Editing a minibinder against a DinB-like protein

The target, a DinB-like domain-containing protein from Solitalea: MSQKQQLIKELDAAIKGEPWHGPSLKQILKDISPIDAIKRPIANAHSIAELVLHILAWTEEVSERLEGKSPSDPNRGDWPVLDNTNAENWSRILSELMNAHQILINNIIDFPDGDFDKVVGNDRDAPLGTGISFAEMLHGLAQHHAYHAGQISLLSKFNQ

The starting 80-residue binder: MDIDDIDEGELSEEQKEAKKMVKEMVRLFNDGDLKEAYLILQKIVQIAEKSPELLPFFAELMQLQDKNGNPPFFFLKRKR

Structure prediction before any mutation:
């Protein structure tokens, strides 16, 4: 399996699921209502909706880095907030996440095979960049999503 | 607050074990050992389902940042 194919497999497992990877983000989110998504059962911890928006934001940022963007916080912000959530807004956020994931996969498919070991964000304004390669960033994103899916899974138990 | 800043003298035996489990899971996630990290996560979820009083403690532990304010997977951000 090529490096590209392995990266795609890891990212797909975090979002869509694989038997060995545990419940995917998609599976965990399937039955979460808009009301439950905005609850903050722990005063200083993020809601399910905030975690989903955080995952979405970083999926978009990493996808844009593959397109050549200088690394920064995501355009949505690191921790986007939802002023008001209802069934339509929640459904839209979930659809945006799946779409952003597909765009990321397409960007990995299009990424030159020889560039995965290059340092992300190494440019005139930041000669050290992020200090990691594109491959390391993409593995890290899969790990990032898997960890936050775990948080969402725990938070979903407060509603049972 | 860093997970290591939590004084174990204030923790029940179940909370001490929860802290150990979360620390090991975070280490495994950061090392890329996703299969083993997910096994611990599955155990954490099962414990939280059976012992609802531990659920908030697990969730709080997983939200903690290190002393520099870095969340898990800080390498998504630019180095300083």
């Amino acid at each position: 399996m090529s490096q590209k194919q392995q990266l795609i497999k890891e990212l797909d497992a975090a979002i869509k699921g694989e038997p060995w990877h545990g419940p995917s983000l998609k599976q965990i989110l399937k039955d979460i209502s808009p009301i439950d998504a905005i609850k903050r059962p722990i005063a200083n911890a993020h809601s399910i909706a905030e975690l989903v928006l955080h995952i979405l934001a970083w999926t978009e940022e990493v996808s844009e880095r593959l397109e050549g963007k200088s690394p920064s916080d995501p355009n949505r912000g690191d921790w986007p907030v939802l002023d008001n959530t209802n069934a339509e807004n929640w459904s839209r956020i979930l659809s945006e996440l799946m779409n952003a994931h597909q765009i990321l996969i397409n960007n990995i498919i299009d990424f030159p095979d020889g560039d995965f070991d290059k340092v992300v964000g190494n440019d005139r304004d930041a000669p050290l960049g992020t200090g990691i390669s594109f491959a390391e960033m993409l593995h890290g994103l899969a790990q990032h999503h898997a960890y936050h899916a775990g948080q969402i899974s725990l938070l979903s138990k407060f509603n049972q | 607050m860093d997970i290591d800043d939590i004084d174990e003298g204030e923790l029940s035996e179940e909370q001490k074990e929860a802290k150990k489990m979360v620390k090991e899971m975070v280490r495994l996630f950061n090392d890329g050992d996703l299969k083993e990290a997910y096994l611990i996560l599955q155990k954490i979820v099962q414990i939280a389902e059976k012992s609802p009083e531990l659920l908030p403690f697990f969730a709080e532990l997983m939200q903690l940042q290190d002393k520099n304010g870095n969340p898990p997977f800080f390498f998504l951000k630019r180095k300083r």

The site ran along a target helix bearing Gln143, Tyr147 and Leu154, flanked by His21, Ile42 and Trp58. Three binder helices lay against it, and the binder's tail reached toward target Trp58. All structures and binding effects here were computed, not measured.

The first mutant, Phe29 to Gln with Leu55 to Gly, was predicted to bind worse. Phe29 had rested on target Ala146 and Tyr147, and Leu55 on target Leu154, Lys157 and Phe158. With both hydrophobic anchors gone, the binder docked differently.

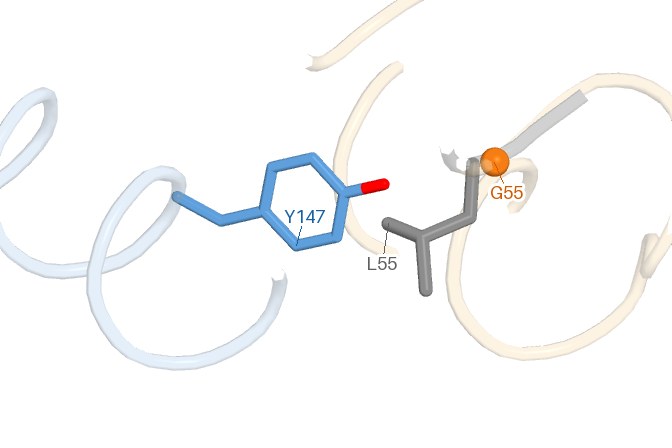
Leu55 to Gly near target Tyr147, old binder overlaid on the new pose, with old side chains gray, new ones orange and target residues blue. Dashes in these pictures mark polar contacts in a single prediction; some don't hold up in repeat predictions, and the text doesn't count them.

Lys35 to Leu, Pro56 to Leu and Phe75 to Trp gave a predicted loss. Leu35 settled on target Trp20, Leu56 kept target Phe158, and Trp75 added target Met137 and Gly140. However, binder Val26 left target Tyr147 and Met62 lost a hydrogen bond to target Gln151, perhaps offsetting the extra packing.

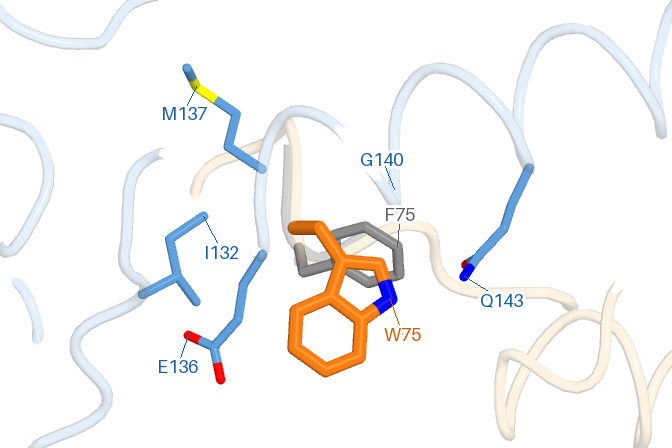
Phe75 to Trp beside target Ile132, Met137 and Gly140.

Tyr38 to Asn with Pro71 to Val outperformed in silico and became the working design. The smaller amide gave up target Ala146 but hydrogen-bonded to target His21. Val71 reached the ring of target Tyr147, where proline had made no steady contact. Either edit could have been responsible.

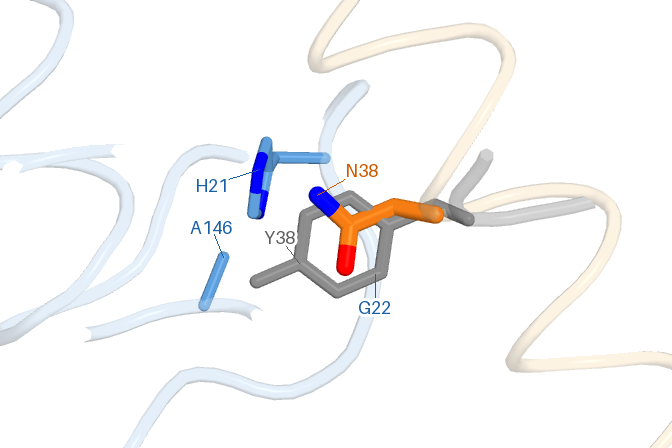
Tyr38 to Asn near target His21 and Ala146.

Pro56 to Val and Gln63 to Ala left predicted binding about level. Val56 still met target Phe158, while Ala63 only grazed target Ala45, which glutamine had covered. The pose shifted, trading some contacts for others.

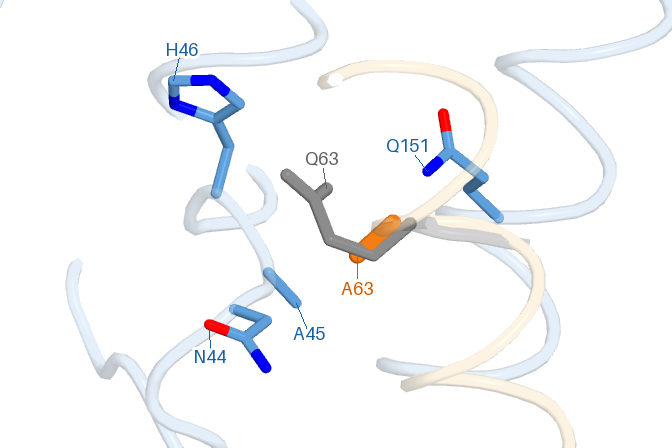
Gln63 to Ala near target Ala45 and Gln151.

Phe29 to His, Gly32 to Ser and Lys67 to Tyr brought a large predicted loss. The backbone of His29 and Ser32 both hydrogen-bonded to target Gln143, but position 29 left target Ala146, and Tyr67 lost lysine's bond to the target Asn44 backbone. Nonpolar packing also thinned elsewhere, and the new bonds apparently could not compensate.

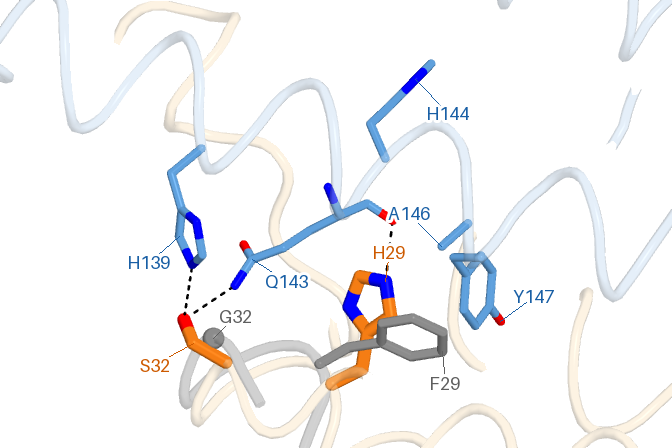
Phe29 to His and Gly32 to Ser around target Gln143 and Tyr147.

With Ile44 to Leu and Leu61 to Phe, the binder was far less likely to bind, by the model. Ile44 had leaned on target Leu154 and Leu61 had brushed target Tyr147; neither replacement held a steady contact. These hydrophobic swaps may have disturbed how the binder's helices fitted together.

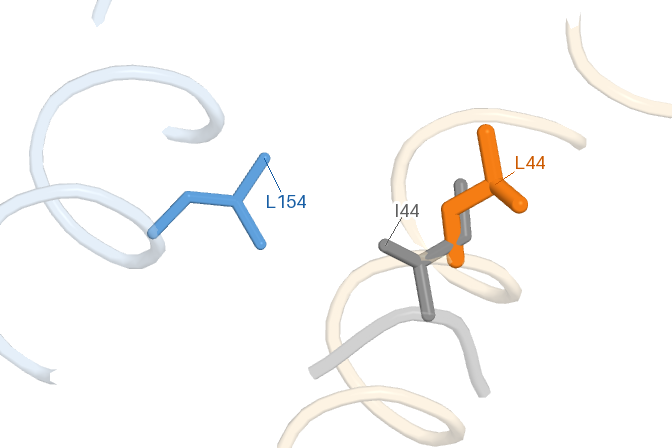
Ile44 to Leu near target Leu154.

Phe73 to Gln with Arg78 to Tyr underperformed in silico. Tyr78 found target Pro71, but glutamine scarcely reached the surface where Phe73 had lain against target His144 and Tyr147. Lost aromatic packing was a plausible cause, though not an isolated one.

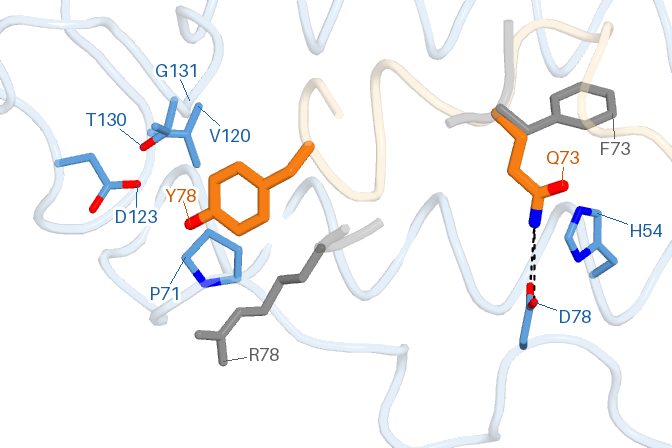
Arg78 to Tyr and Phe73 to Gln near target Pro71 and His54, old binder overlaid on the new pose.

Phe29 to Met, Leu34 to Ser and Gln63 to Ala produced a predicted gain, and all were carried forward. Flexible, nonpolar Met29 stayed on target Tyr147 while its backbone bonded to target Gln143. Ser34 kept target Gln143, Ala63 kept target Ala45, and binder Gln42 came onto target His21. The slimmer side chains may together have allowed a closer fit.

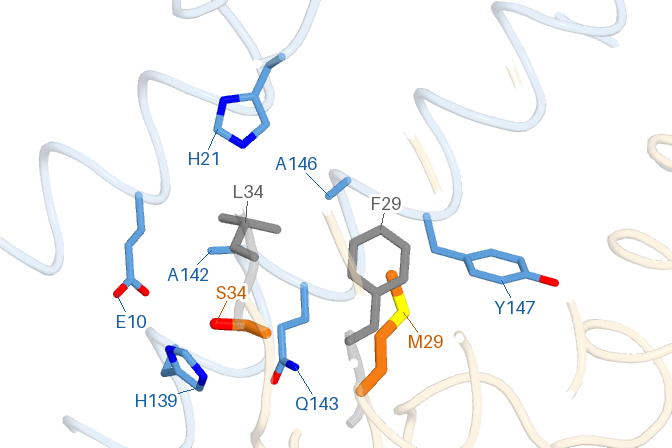
Phe29 to Met and Leu34 to Ser beside target Gln143, Ala146 and Tyr147.

Gln42 to Gly, Glu49 to Asp and Leu76 to Met made little predicted difference. Glycine dropped a hydrogen bond to the target Trp20 backbone, and Met76 retained target Trp58 but lost Leu141, His144 and Arg65. A salt bridge from Asp49 to target Lys157 and new packing by binder Phe74 and Phe75 may have compensated.

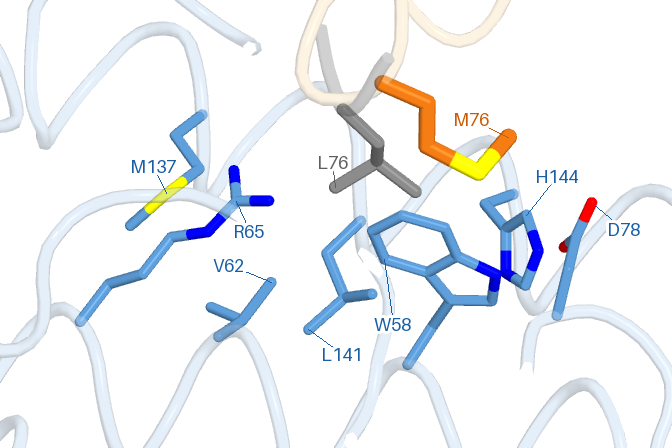
Leu76 to Met among target Trp58, Leu141 and His144.

Leu41 to His with Glu49 to Leu was predicted to bind much worse. Histidine pressed on target Gly150, which leucine had only skimmed, placing a polar ring against a largely nonpolar stretch. Leu49 still touched target Lys157 but could not complement its charge. Either mismatch might have mattered.

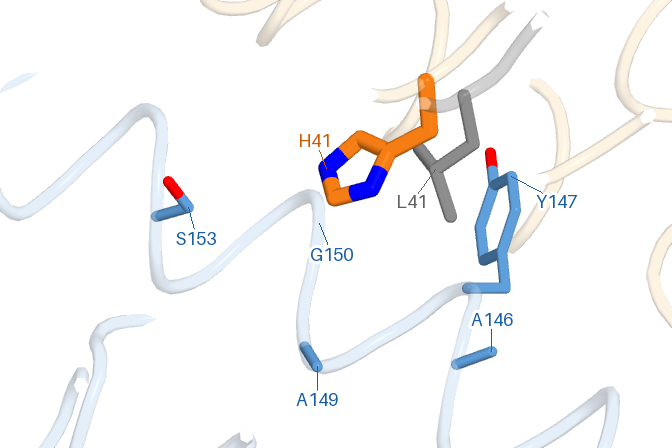
Leu41 to His facing target Ala146, Tyr147 and Gly150.

Val45 to Ile, Glu49 to Asp and Leu76 to Met were neutral in silico. The longer Ile45 reached target Ser153 and Asp49 again paired with target Lys157, while Met76 held target Trp58 and His144 but lost Leu141 and Arg65.

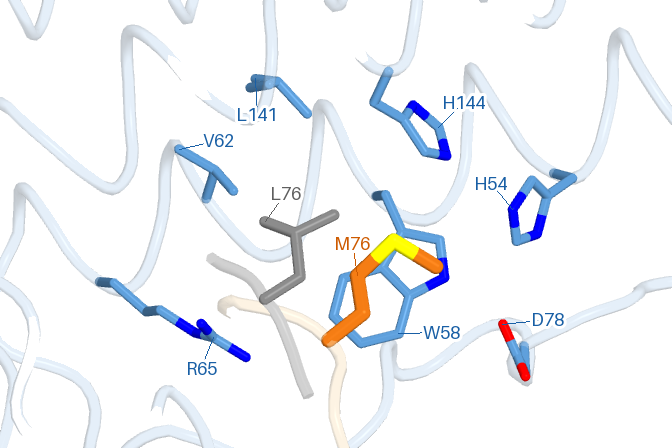
Leu76 to Met near target Trp58, Arg65 and His144.

Leu55 to Ala, Phe58 to Tyr and Ala59 to Leu yielded no clear predicted change. Ala55 largely withdrew from the patch around target Leu154, and Tyr58 stayed marginal. Leu59 kept target Ile42 and Leu154 and added Gln151 and Leu155, so bulk one helical turn along seemed to replace what was removed.

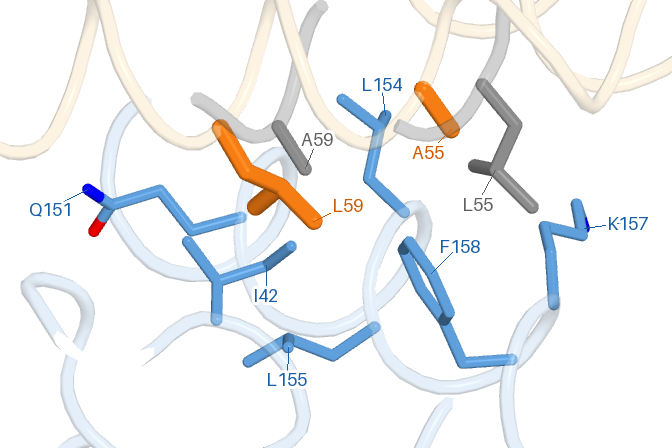
Ala59 to Leu and Leu55 to Ala over target Ile42, Leu154 and Phe158.

Pro52 to Arg with Leu76 to Met was about as likely to bind as the working design, by the model. Arg52, a loop residue, just brushed target Gln160. Met76 again kept only target Trp58, suggesting that leucine's other contacts were dispensable.

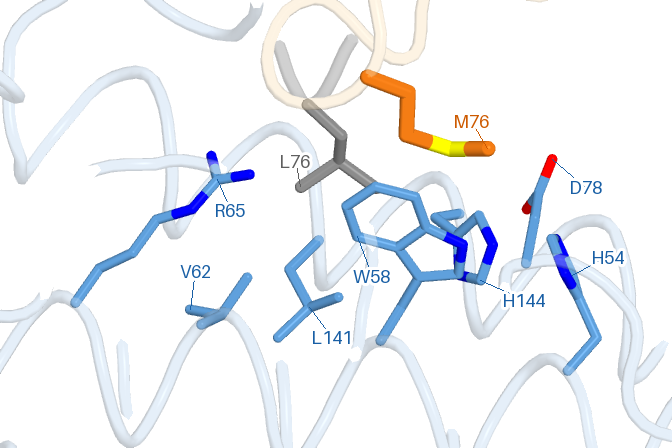
Leu76 to Met beside target Trp58 and Leu141.

For Asn38 to Asp, Phe73 to His and Lys77 to Arg, predicted binding held steady. Position 38 was by now only loosely touching target His21, and stayed so. His73 kept target His144 but not His148, and Arg77 preserved both lysine's packing on target Trp58 and its salt bridge to target Asp78.

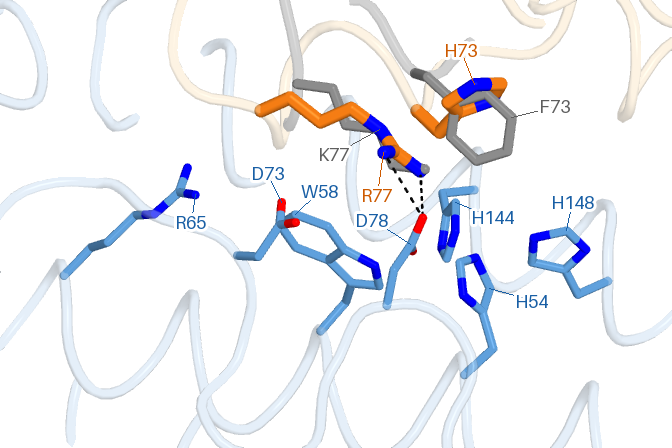
Lys77 to Arg and Phe73 to His near target Trp58, Asp78 and His144.

Gly32 to Val, Ala48 to Lys and Lys79 to Glu underperformed badly in silico. Val32 stayed peripheral and Glu79 made no steady contact. Lys48 bonded to target Ser153 and lay on target Leu154, but the pose shifted, parting binder Leu55 from target Leu154 and Glu49 from target Lys157. The long lysine may have crowded this patch.

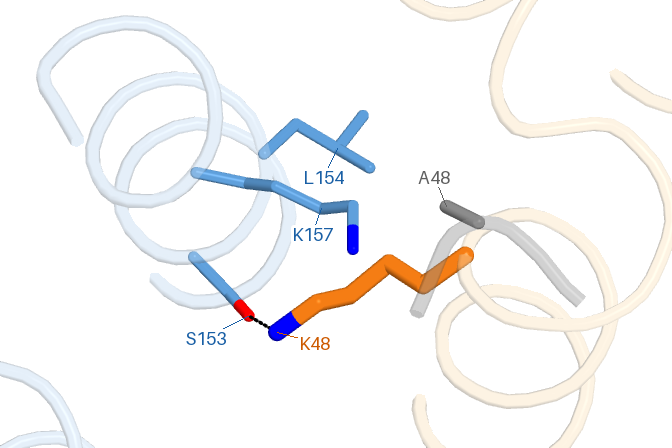
Ala48 to Lys beside target Ser153, Leu154 and Lys157.

Pro56 to Leu, Phe73 to Pro and Phe75 to Asp left the prediction essentially unchanged. Leu56 kept target Phe158, but the tail lost its packing on target His144, His148 and Gly140. The contacts did not explain this tolerance, which weakened the case for needing a ring at 73.

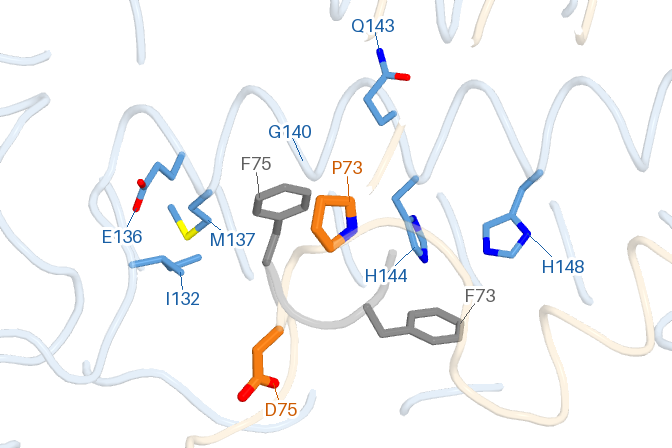
Phe75 to Asp and Phe73 to Pro near target Gly140, His144 and His148.

Ser34 to Asn, Glu60 to Met and Met62 to Val were predicted to weaken binding. Asn34 kept target Gln143, while Met60 drew back from target Ile42. In a shifted pose, Val62 touched target Gln151 and Leu154 but lost methionine's packing and backbone hydrogen bond with target Tyr147.

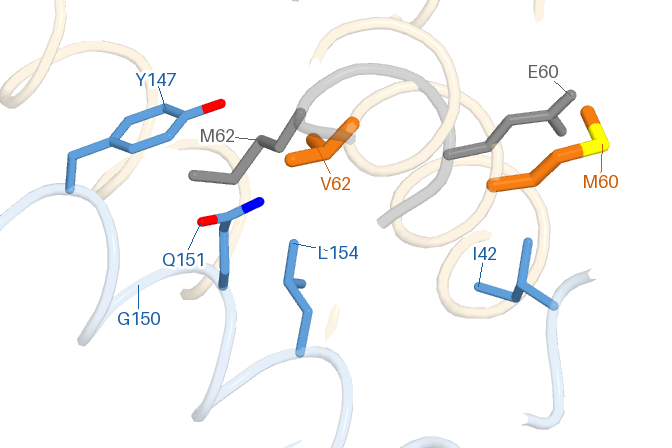
Met62 to Val and Glu60 to Met near target Ile42, Tyr147 and Gln151.

Gln42 to Tyr with Met62 to Ile also came out as a predicted loss. Tyr42 spread over target His21, Gly22 and Pro23 but gave up the bond to the target Trp20 backbone. Ile62, like valine, lost target Tyr147, suggesting that short, branched side chains lacked methionine's reach.

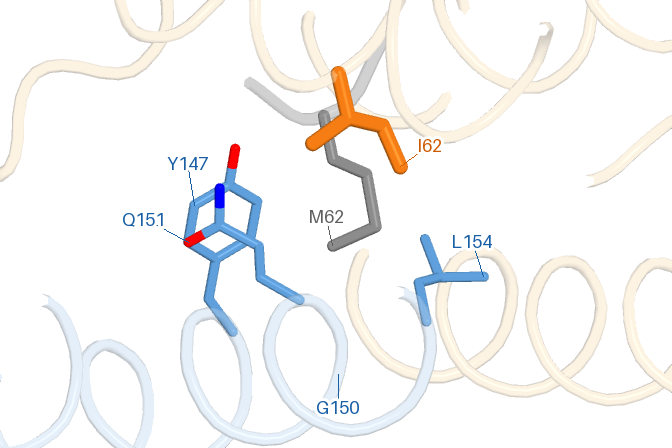
Met62 to Ile beside target Tyr147 and Gln151.

The best design combined Phe29 to Met, Leu34 to Ser, Tyr38 to Asn, Gln63 to Ala and Pro71 to Val. It was predicted to bind far better than the start, with a confidently modelled interface.

Its sequence: MDIDDIDEGELSEEQKEAKKMVKEMVRLMNDGDSKEANLILQKIVQIAEKSPELLPFFAELMALQDKNGNVPFFFLKRKR

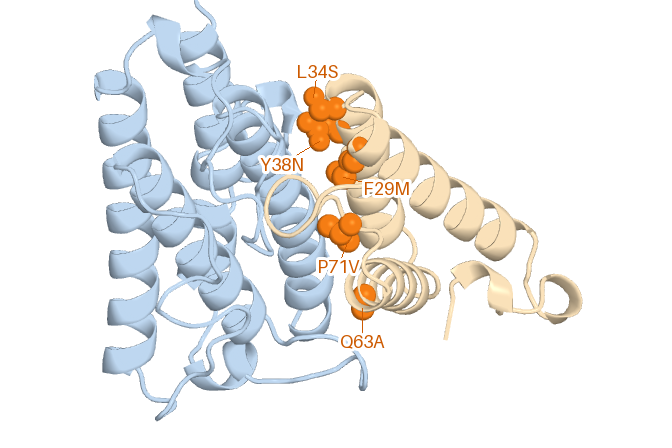
The final complex, target pale blue and binder pale orange, with side chains that differ from the start as orange spheres.

Since edits always came in groups, preferences at single positions remained inferences. The predictions favored surrounding target Tyr147 with nonpolar side chains, here binder Met25, Met29, Met62 and Val71. They also favored hydrophobic cover for target Leu154 and Phe158 from binder positions 55, 56 and 59, an acid at 49 facing target Lys157, and small polar residues at 34 and 38 near target Gln143 and His21. In the tail, Leu or Met at 76 and Lys or Arg at 77 suited target Trp58 and Asp78, while 73 and 75 could be forgiving.

The predictions argued against Gln or His at binder position 29, His at 41, Lys at 48, Val or Ile at 62, and pairing Leu44 with Phe61. New hydrogen bonds did not rescue mutants that gave up nonpolar packing along the target's central helix.